# Antibody Fv design against a Cro/Cl family regulator

The target is a Cro/Cl family transcriptional regulator from Pseudomonadota.

Target sequence: MNEAINSAATAAGGQSALARLLGIKPPTVNQWVKGTRAVPARFCPDIEAATGVPCEELRPDVNWAVLRGGRGVGHD

Starting Fv, numbered sequentially along each chain: VH: QVQLQESGPGLVKPSQTLSLTCSFSGFSLSSKYTLWGWIRQPSGKGLEWLAYIHFVDIKVYNPSLKSRLTISKDTSKNQVSLKITSVTAADTAVYFCARGRGNRFDYWGQGTLVTVSS VL: DIQMTQSTSSLSASVGDRVTITCRASQRISKNLAWYQQKPGKAVKLLIYYASTLQSGVPSRFSGSGSGTDYTLTISSLQQEDFATYFCQQNYNQPWTFGQGTKLEIK

Predicted structure:
Amino acid sequence: MNEAINSAATAAGGQSALARLLGIKPPTVNQWVKGTRAVPARFCPDIEAATGVPCEELRPDVNWAVLRGGRGVGHD
Amino acid sequence: QVQLQESGPGLVKPSQTLSLTCSFSGFSLSSKYTLWGWIRQPSGKGLEWLAYIHFVDIKVYNPSLKSRLTISKDTSKNQVSLKITSVTAADTAVYFCARGRGNRFDYWGQGTLVTVSS
Amino acid sequence: DIQMTQSTSSLSASVGDRVTITCRASQRISKNLAWYQQKPGKAVKLLIYYASTLQSGVPSRFSGSGSGTDYTLTISSLQQEDFATYFCQQNYNQPWTFGQGTKLEIK
């Protein structure tokens, strides 16, 4: 049930493509997509850089405000 | 400054192979998470994505054109190339190269017109 | 392939108007959508990515919204330099596809 990481893998050209972009093994990405492992918070910025899927979608339980340059989430 | 410049033949006869080159300055083709794409726009029409190549040489092609397309990159020359075989009048368009960061095209060239005509 | 439809091919408006341009995907794309501005003789510019995130250097009068299949680009106070053609693009699934474009003409 990890739609965000599945979307990231699809945008990259598949799970193996995403793994190659990140420098990790394809089974790791498969575990993220299947939901047997959570996407580690430390990978989320790289996944966003590679695919455009935001950290907030990949790990909504993590506070990403520091990554966003301190502009605050609640105001444009 | 990041700059992209398309180079192409201007005029190509039907059935020939169209060859396009995109030259880059201001960054490396090996920059992490970059991809290099080709998009075309026939006169008065919308944009059609053709292909892109990732910094790690993963190639992706528009399936409607895949049998006629070849994308490649030359990191020593900072160039990306596209070939389209067996061209027809339907391939007449402005051809753009663009740099992307995984999901969007943040730098584009100004385009080069290619006309397919007898 | 995911089809992107911009139902309005051209739109006329005056400087100072609020303008909304729409884009509809043939399936759910989970906000994986970008907006581009094309002016004659100029390089295409990225305006918005991930449906609502403003690209660096783009004026704040541009905004994006939407979810599922329906997305919008809004220009809150139209300026003379905003005369252009605007394209949406999905990056949810390969091949990446573009809308047909909406030409914005300033009266």

All structures and binding outcomes here come from computation, not experiment.

## The VL side and CDR-H2

The variant with VL Tyr49 to Arg and VL Tyr92 to His has higher predicted affinity than the starting design. Neither tyrosine makes much contact, whereas Arg49 hydrogen-bonds to the backbone of target Gly74 and His92 pairs backbone to backbone with target Ala11. VH Arg101 also gains a salt bridge to target Asp76. Both substitutions are kept, their separate contributions unknown.

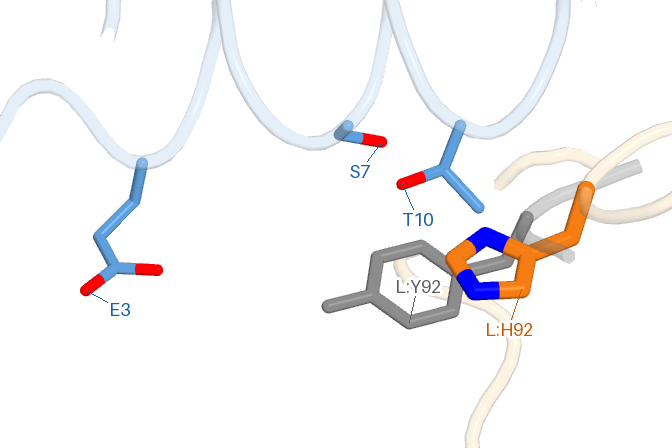
VL Tyr92 to His beside target Glu3, Ser7 and Thr10, with the old side chain gray, the new one orange and target residues blue. Each close-up shows one of several predicted models, with close polar atoms joined by dashes; the text goes by what most predictions agree on, which may be fewer bonds.

Following VH Phe55 to Tyr, the complex is predicted to be about equally stable. Packing against target Leu21 gives way to a hydrogen bond with its backbone, apparently an even trade. Phe55 stays.

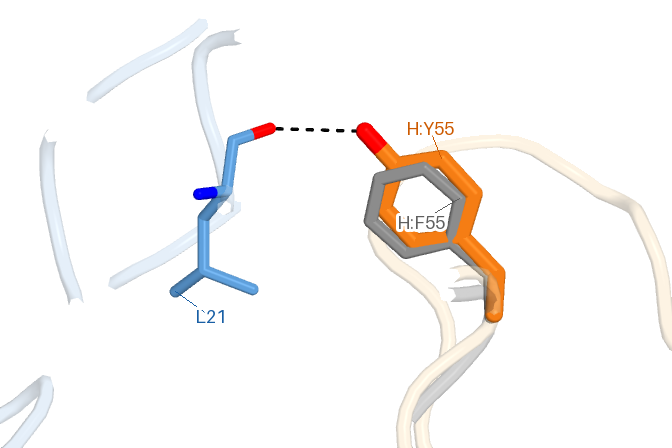
VH Phe55 to Tyr beside target Leu21.

With VL Tyr50 to Asn, the binder likely ranks below the best design so far. The ring rests on target Pro54 and Glu57, while the short amide only grazes Gly52 and Pro54. Hydrogen bonds from VH Asn103 to target Thr51 and VL Asn32 to target Ser7 also disappear. Tyr50 is retained.

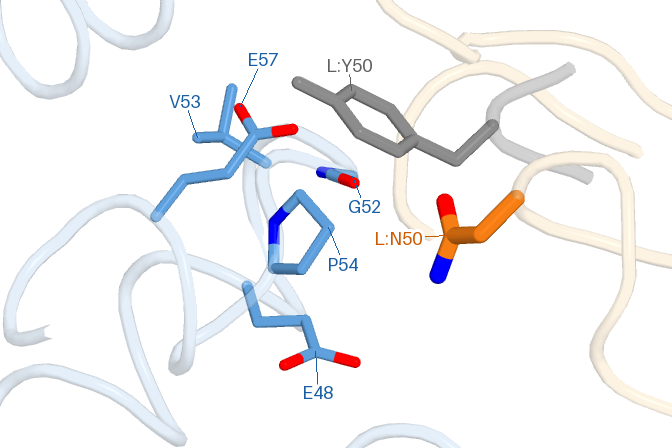
VL Tyr50 to Asn near target Gly52, Pro54 and Glu57.

Combining VL Asn32 to Tyr with VL Asn91 to Ser lowers predicted affinity. Position 32 exchanges its hydrogen bond to target Ser7 for packing on Ser7 and Val53, and position 91 loses faint contact with target Thr51. VH Asn103 also loses its bond to the backbone of target Ala11. Neither substitution is kept.

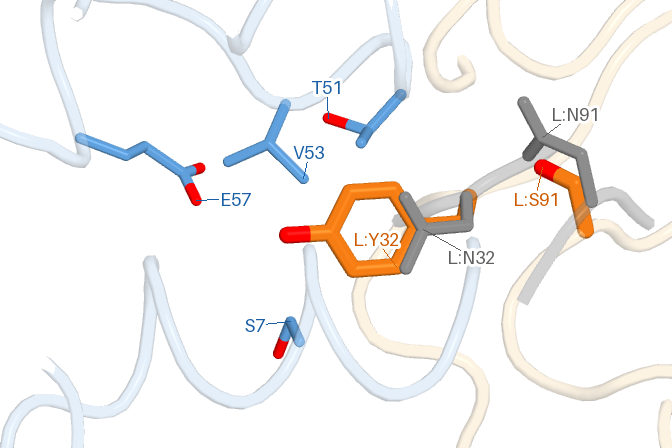
VL Asn32 to Tyr and Asn91 to Ser near target Ser7, Thr51 and Val53.

## The VH loops and VL framework

Following VH Tyr33 to Phe, modelled stability is about the same. The ring still covers target Asp46, Ala49 and Ala50, although contact with target Leu22 and the VH Arg101 salt bridge are lost. The hydroxyl seems dispensable, but Tyr33 stays.

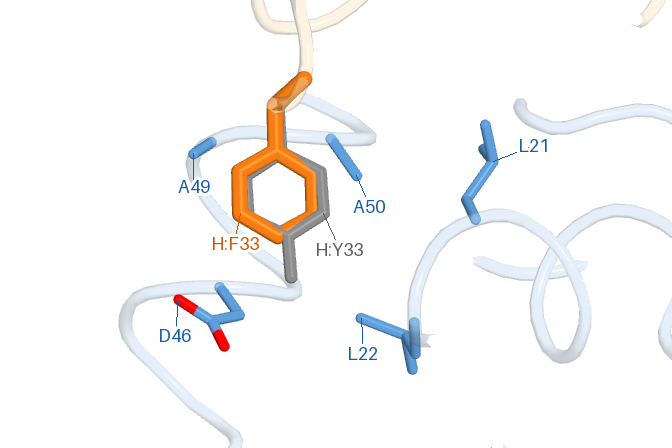
VH Tyr33 to Phe among target Leu22, Asp46, Ala49 and Ala50.

With VL Arg49 to His, the binder is expected to rank alongside the best design so far. This framework position loses its bond to target Gly74, and VH Arg101 again loses its bridge to target Asp76, suggesting that neither link to the target's tail matters much. Arg49 remains.

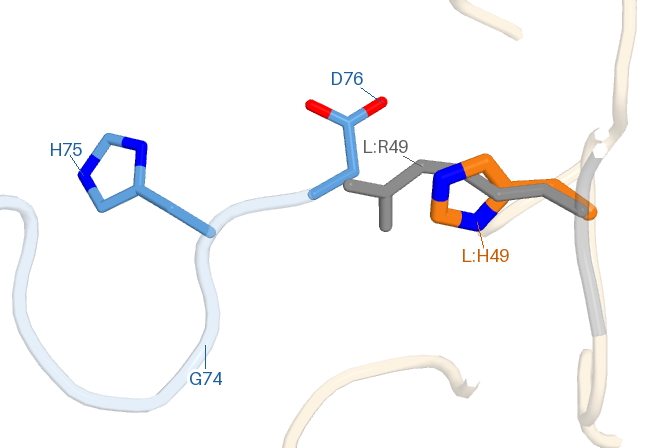
VL Arg49 to His near target Gly74, His75 and Asp76.

The variant with VH Phe55 to Asn and VH Gly102 to Val has far lower predicted affinity. Beforehand, Phe55 lies against target Leu21 and Gly102 shares a backbone hydrogen bond with target Ala49. The variant cannot be placed reliably, so its contacts are unknown. Valine may crowd the close backbone approach, though losing the ring could also matter. Both are discarded.

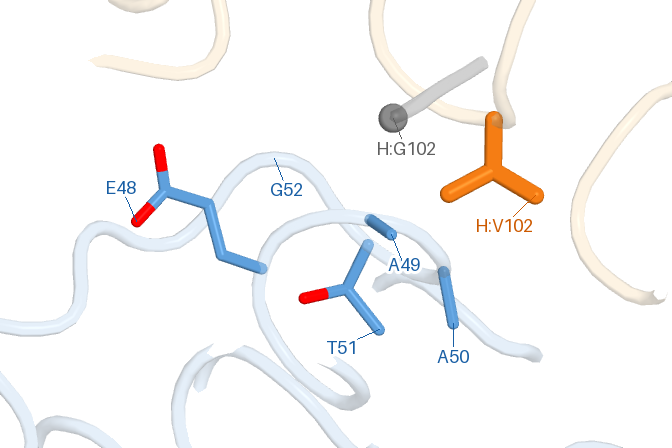
VH Gly102 to Val, overlaid on the earlier design's pose, beside target Glu48 through Gly52.

## CDR-L1 and CDR-H2

Following VL Asn32 to Met, the complex is predicted to be more stable. The hydrogen bond to target Ser7 is replaced by packing on target Ala11 and Val53. A flexible, nonpolar side chain seems to suit this patch, even though VH Asn103 loses its bond to target Thr51. Met32 is carried forward.

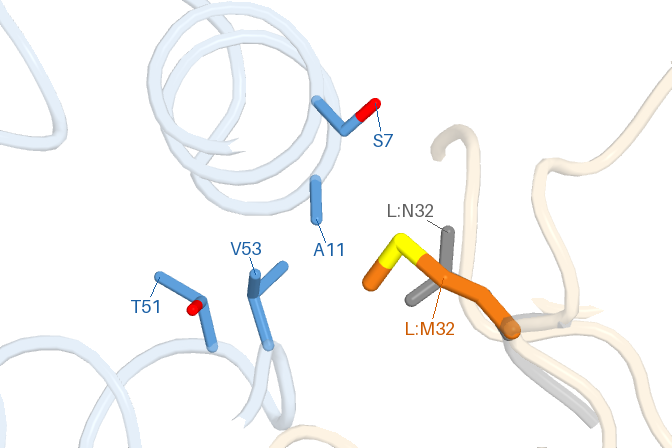
VL Asn32 to Met among target Ser7, Ala11 and Val53.

With VH Phe55 to Tyr on this new background, the binder likely ranks level with the best design so far. A glancing contact with target Leu21 becomes a hydrogen bond to its backbone, which perhaps only repays the cost of displacing water. Phe55 stays.

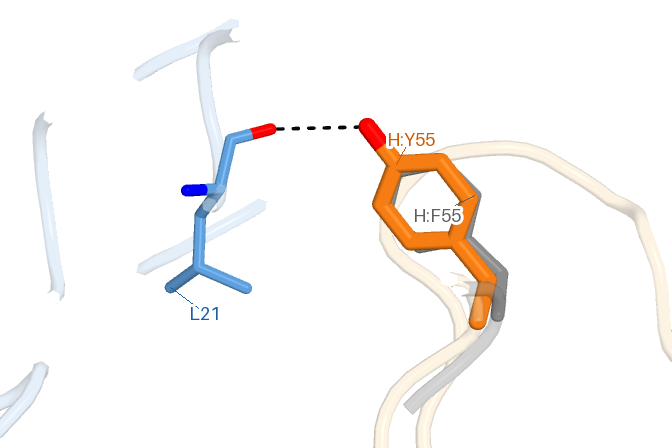
VH Phe55 to Tyr next to target Leu21.

## Around the target's Ala49 and Val53

Pairing VH Arg104 to Tyr with VL His92 to Trp decreases predicted affinity. Tyr104 sits more firmly on target Gly52, Trp92 lies against target Ser7 and Thr10, and VL Tyr50 gains a hydrogen bond to target Glu57. Losing the backbone bond between His92 and target Ala11 may outweigh all this. The pair is dropped.

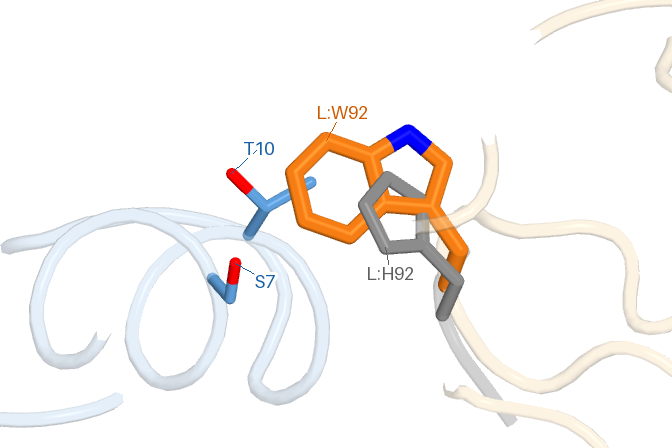
VL His92 to Trp beside target Ser7 and Thr10.

Following VH Tyr33 to Ile and VL Arg49 to Asn, the modelled complex is much less stable. Ile33 keeps target Ala49 and Ala50 but misses Leu22 and Asp46, while Asn49 leaves target Gly74 and brushes Thr51 and Gly52. The binder shifts: VH Asn103 gains bonds to target Ala50 and Thr51 but loses Ala11, and VH Gly102 loses target Ala49. Since VL position 49 tolerates His, the missing ring is a plausible but unproven cause. Neither is kept.

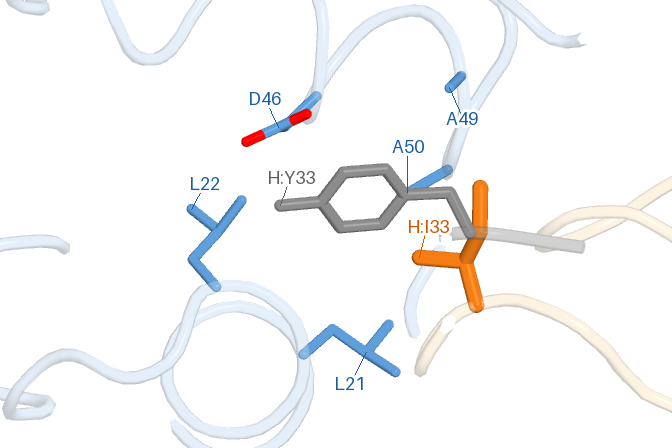
VH Tyr33 to Ile among target Leu22, Asp46, Ala49 and Ala50.

With VH Arg101 to Ile and VL Tyr50 to Asn, the binder is expected to rank below the best design so far. Ile101 turns a slight contact with target Ala49 into packing, but Asn50 holds only target Pro54, losing Glu57. Asn50 is unfavorable alone and could explain the result. Both are set aside.

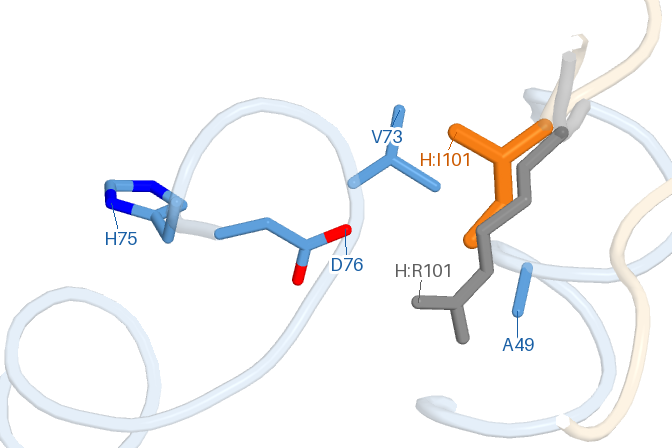
VH Arg101 to Ile near target Ala49, His75 and Asp76.

The VL Met32 to Tyr variant has sharply reduced predicted affinity. Packing moves from target Ala11 and Val53 to Ser7 and Val53, and hydrogen bonds appear from VH Val56 to target Arg20 and VL Tyr50 to target Glu57. These contacts do not explain so large a drop, though a rigid ring may fit poorly here. Met32 stays.

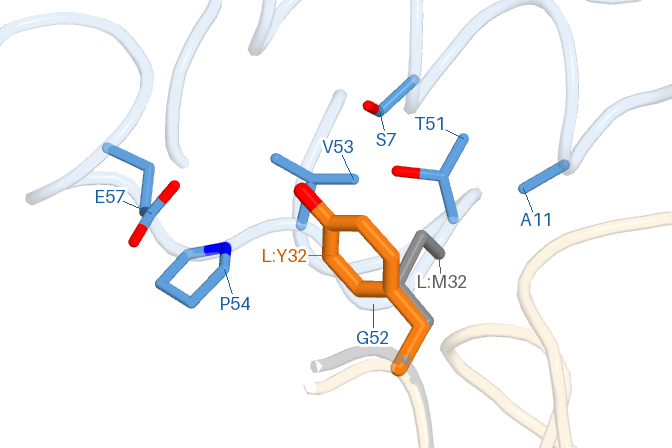
VL Met32 to Tyr near target Ser7, Ala11 and Val53.

Following VL Tyr50 to Val, the complex is computed to be less stable. Valine retains target Pro54 but not Glu57, and new packing of VL Asn93 on target Thr10 does not compensate. Polar and nonpolar replacements both fall short, suggesting that the ring's reach matters. Tyr50 remains.

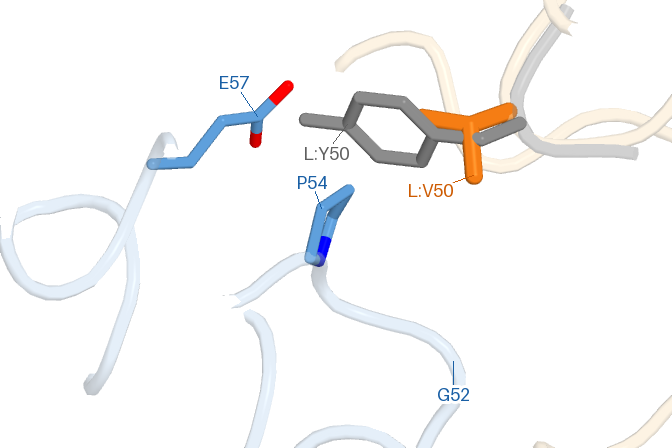
VL Tyr50 to Val beside target Gly52, Pro54 and Glu57.

## CDR-H2, CDR-H3 and the VL loops

With VH Ile58 to Thr and VL Trp96 to Thr, the binder likely ranks above the best design so far. Where Ile58 leans on target Arg20 and Leu21, Thr58 hydrogen-bonds to Arg20, as the VH Val56 backbone now does too. Thr96 gives up a marginal contact with target Ala11. A small polar group plausibly suits the arginine, but neither substitution is tested alone. Both are carried forward.

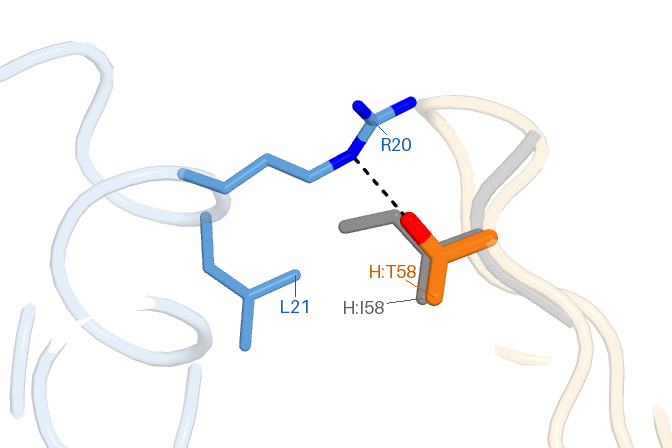
VH Ile58 to Thr beside target Arg20 and Leu21.

The variant with VH Arg104 to Thr and VL Met32 to Thr has lower predicted affinity. Neither threonine holds a lasting contact, so position 104 loses its light touch on target Gly52 and position 32 its packing on target Val53. Threonine is probably too short to replace methionine. Both are dropped.

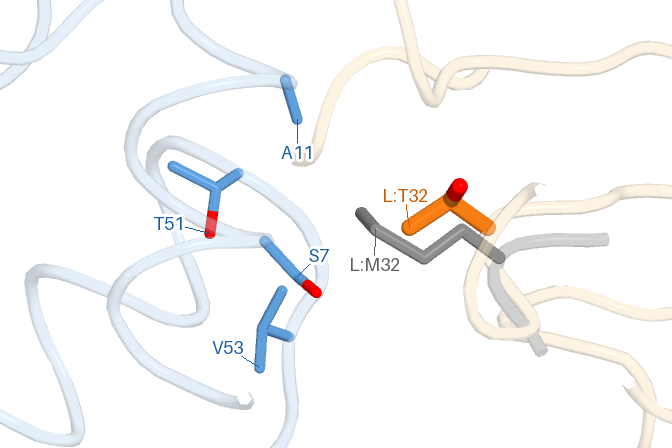
VL Met32 to Thr near target Ser7, Ala11 and Val53.

Following VL Met32 to Phe and VL His92 to Tyr, the complex is predicted to be far less stable. Phe32 adds target Ser7 and Ala11 to the Val53 contact, Tyr92 lies on target Ser7 and Thr10, and target Glu57 gains a salt bridge from VL Lys31 and a hydrogen bond from VL Tyr50. However, VL position 92 and VL Gln94 lose their bonds to the target backbone at Ala11 and Ala12, perhaps because the rings displace CDR-L3. Neither is kept.

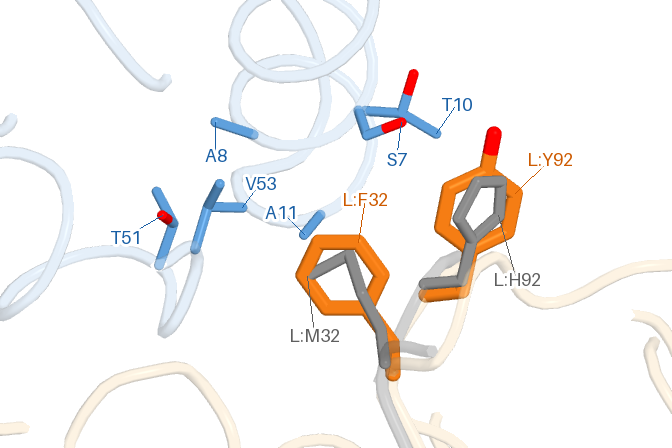
VL Met32 to Phe and His92 to Tyr near target Ser7, Thr10, Ala11 and Val53.

## The whole interface

The overall best design carries VH Ile58 to Thr together with VL Asn32 to Met, Tyr49 to Arg, Tyr92 to His and Trp96 to Thr. It is predicted to bind far better than the start, with a confidently modelled interface.

Final sequence: VH: QVQLQESGPGLVKPSQTLSLTCSFSGFSLSSKYTLWGWIRQPSGKGLEWLAYIHFVDTKVYNPSLKSRLTISKDTSKNQVSLKITSVTAADTAVYFCARGRGNRFDYWGQGTLVTVSS VL: DIQMTQSTSSLSASVGDRVTITCRASQRISKMLAWYQQKPGKAVKLLIRYASTLQSGVPSRFSGSGSGTDYTLTISSLQQEDFATYFCQQNHNQPTTFGQGTKLEIK

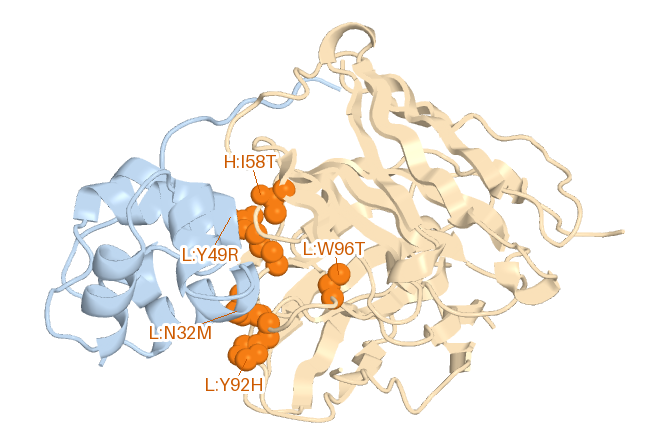
The final complex, with the target pale blue, the binder pale orange and side chains that differ from the start as orange spheres.

The predictions favor an aromatic ring at VH 33 over target Asp46, Ala49 and Ala50, tyrosine at VL 50 across target Pro54 and Glu57, and flexible, nonpolar methionine at VL 32 against target Val53. They also favor keeping the hydrogen bonds to the target backbone: VH Gly102 to Ala49, VH Asn103 and VL His92 to Ala11, and VL Gln94 to Ala12. A small polar residue at VH 58 appears to suit target Arg20, at least alongside VL Thr96.

They disfavor rings at VL 32 and shorter side chains at VL 50. Paired substitutions also caution against large rings at VL 92, added bulk at VH 102 and removing the ring at VH 33. Extra contacts alone are a poor guide, since several variants gain them while predicted binding weakens.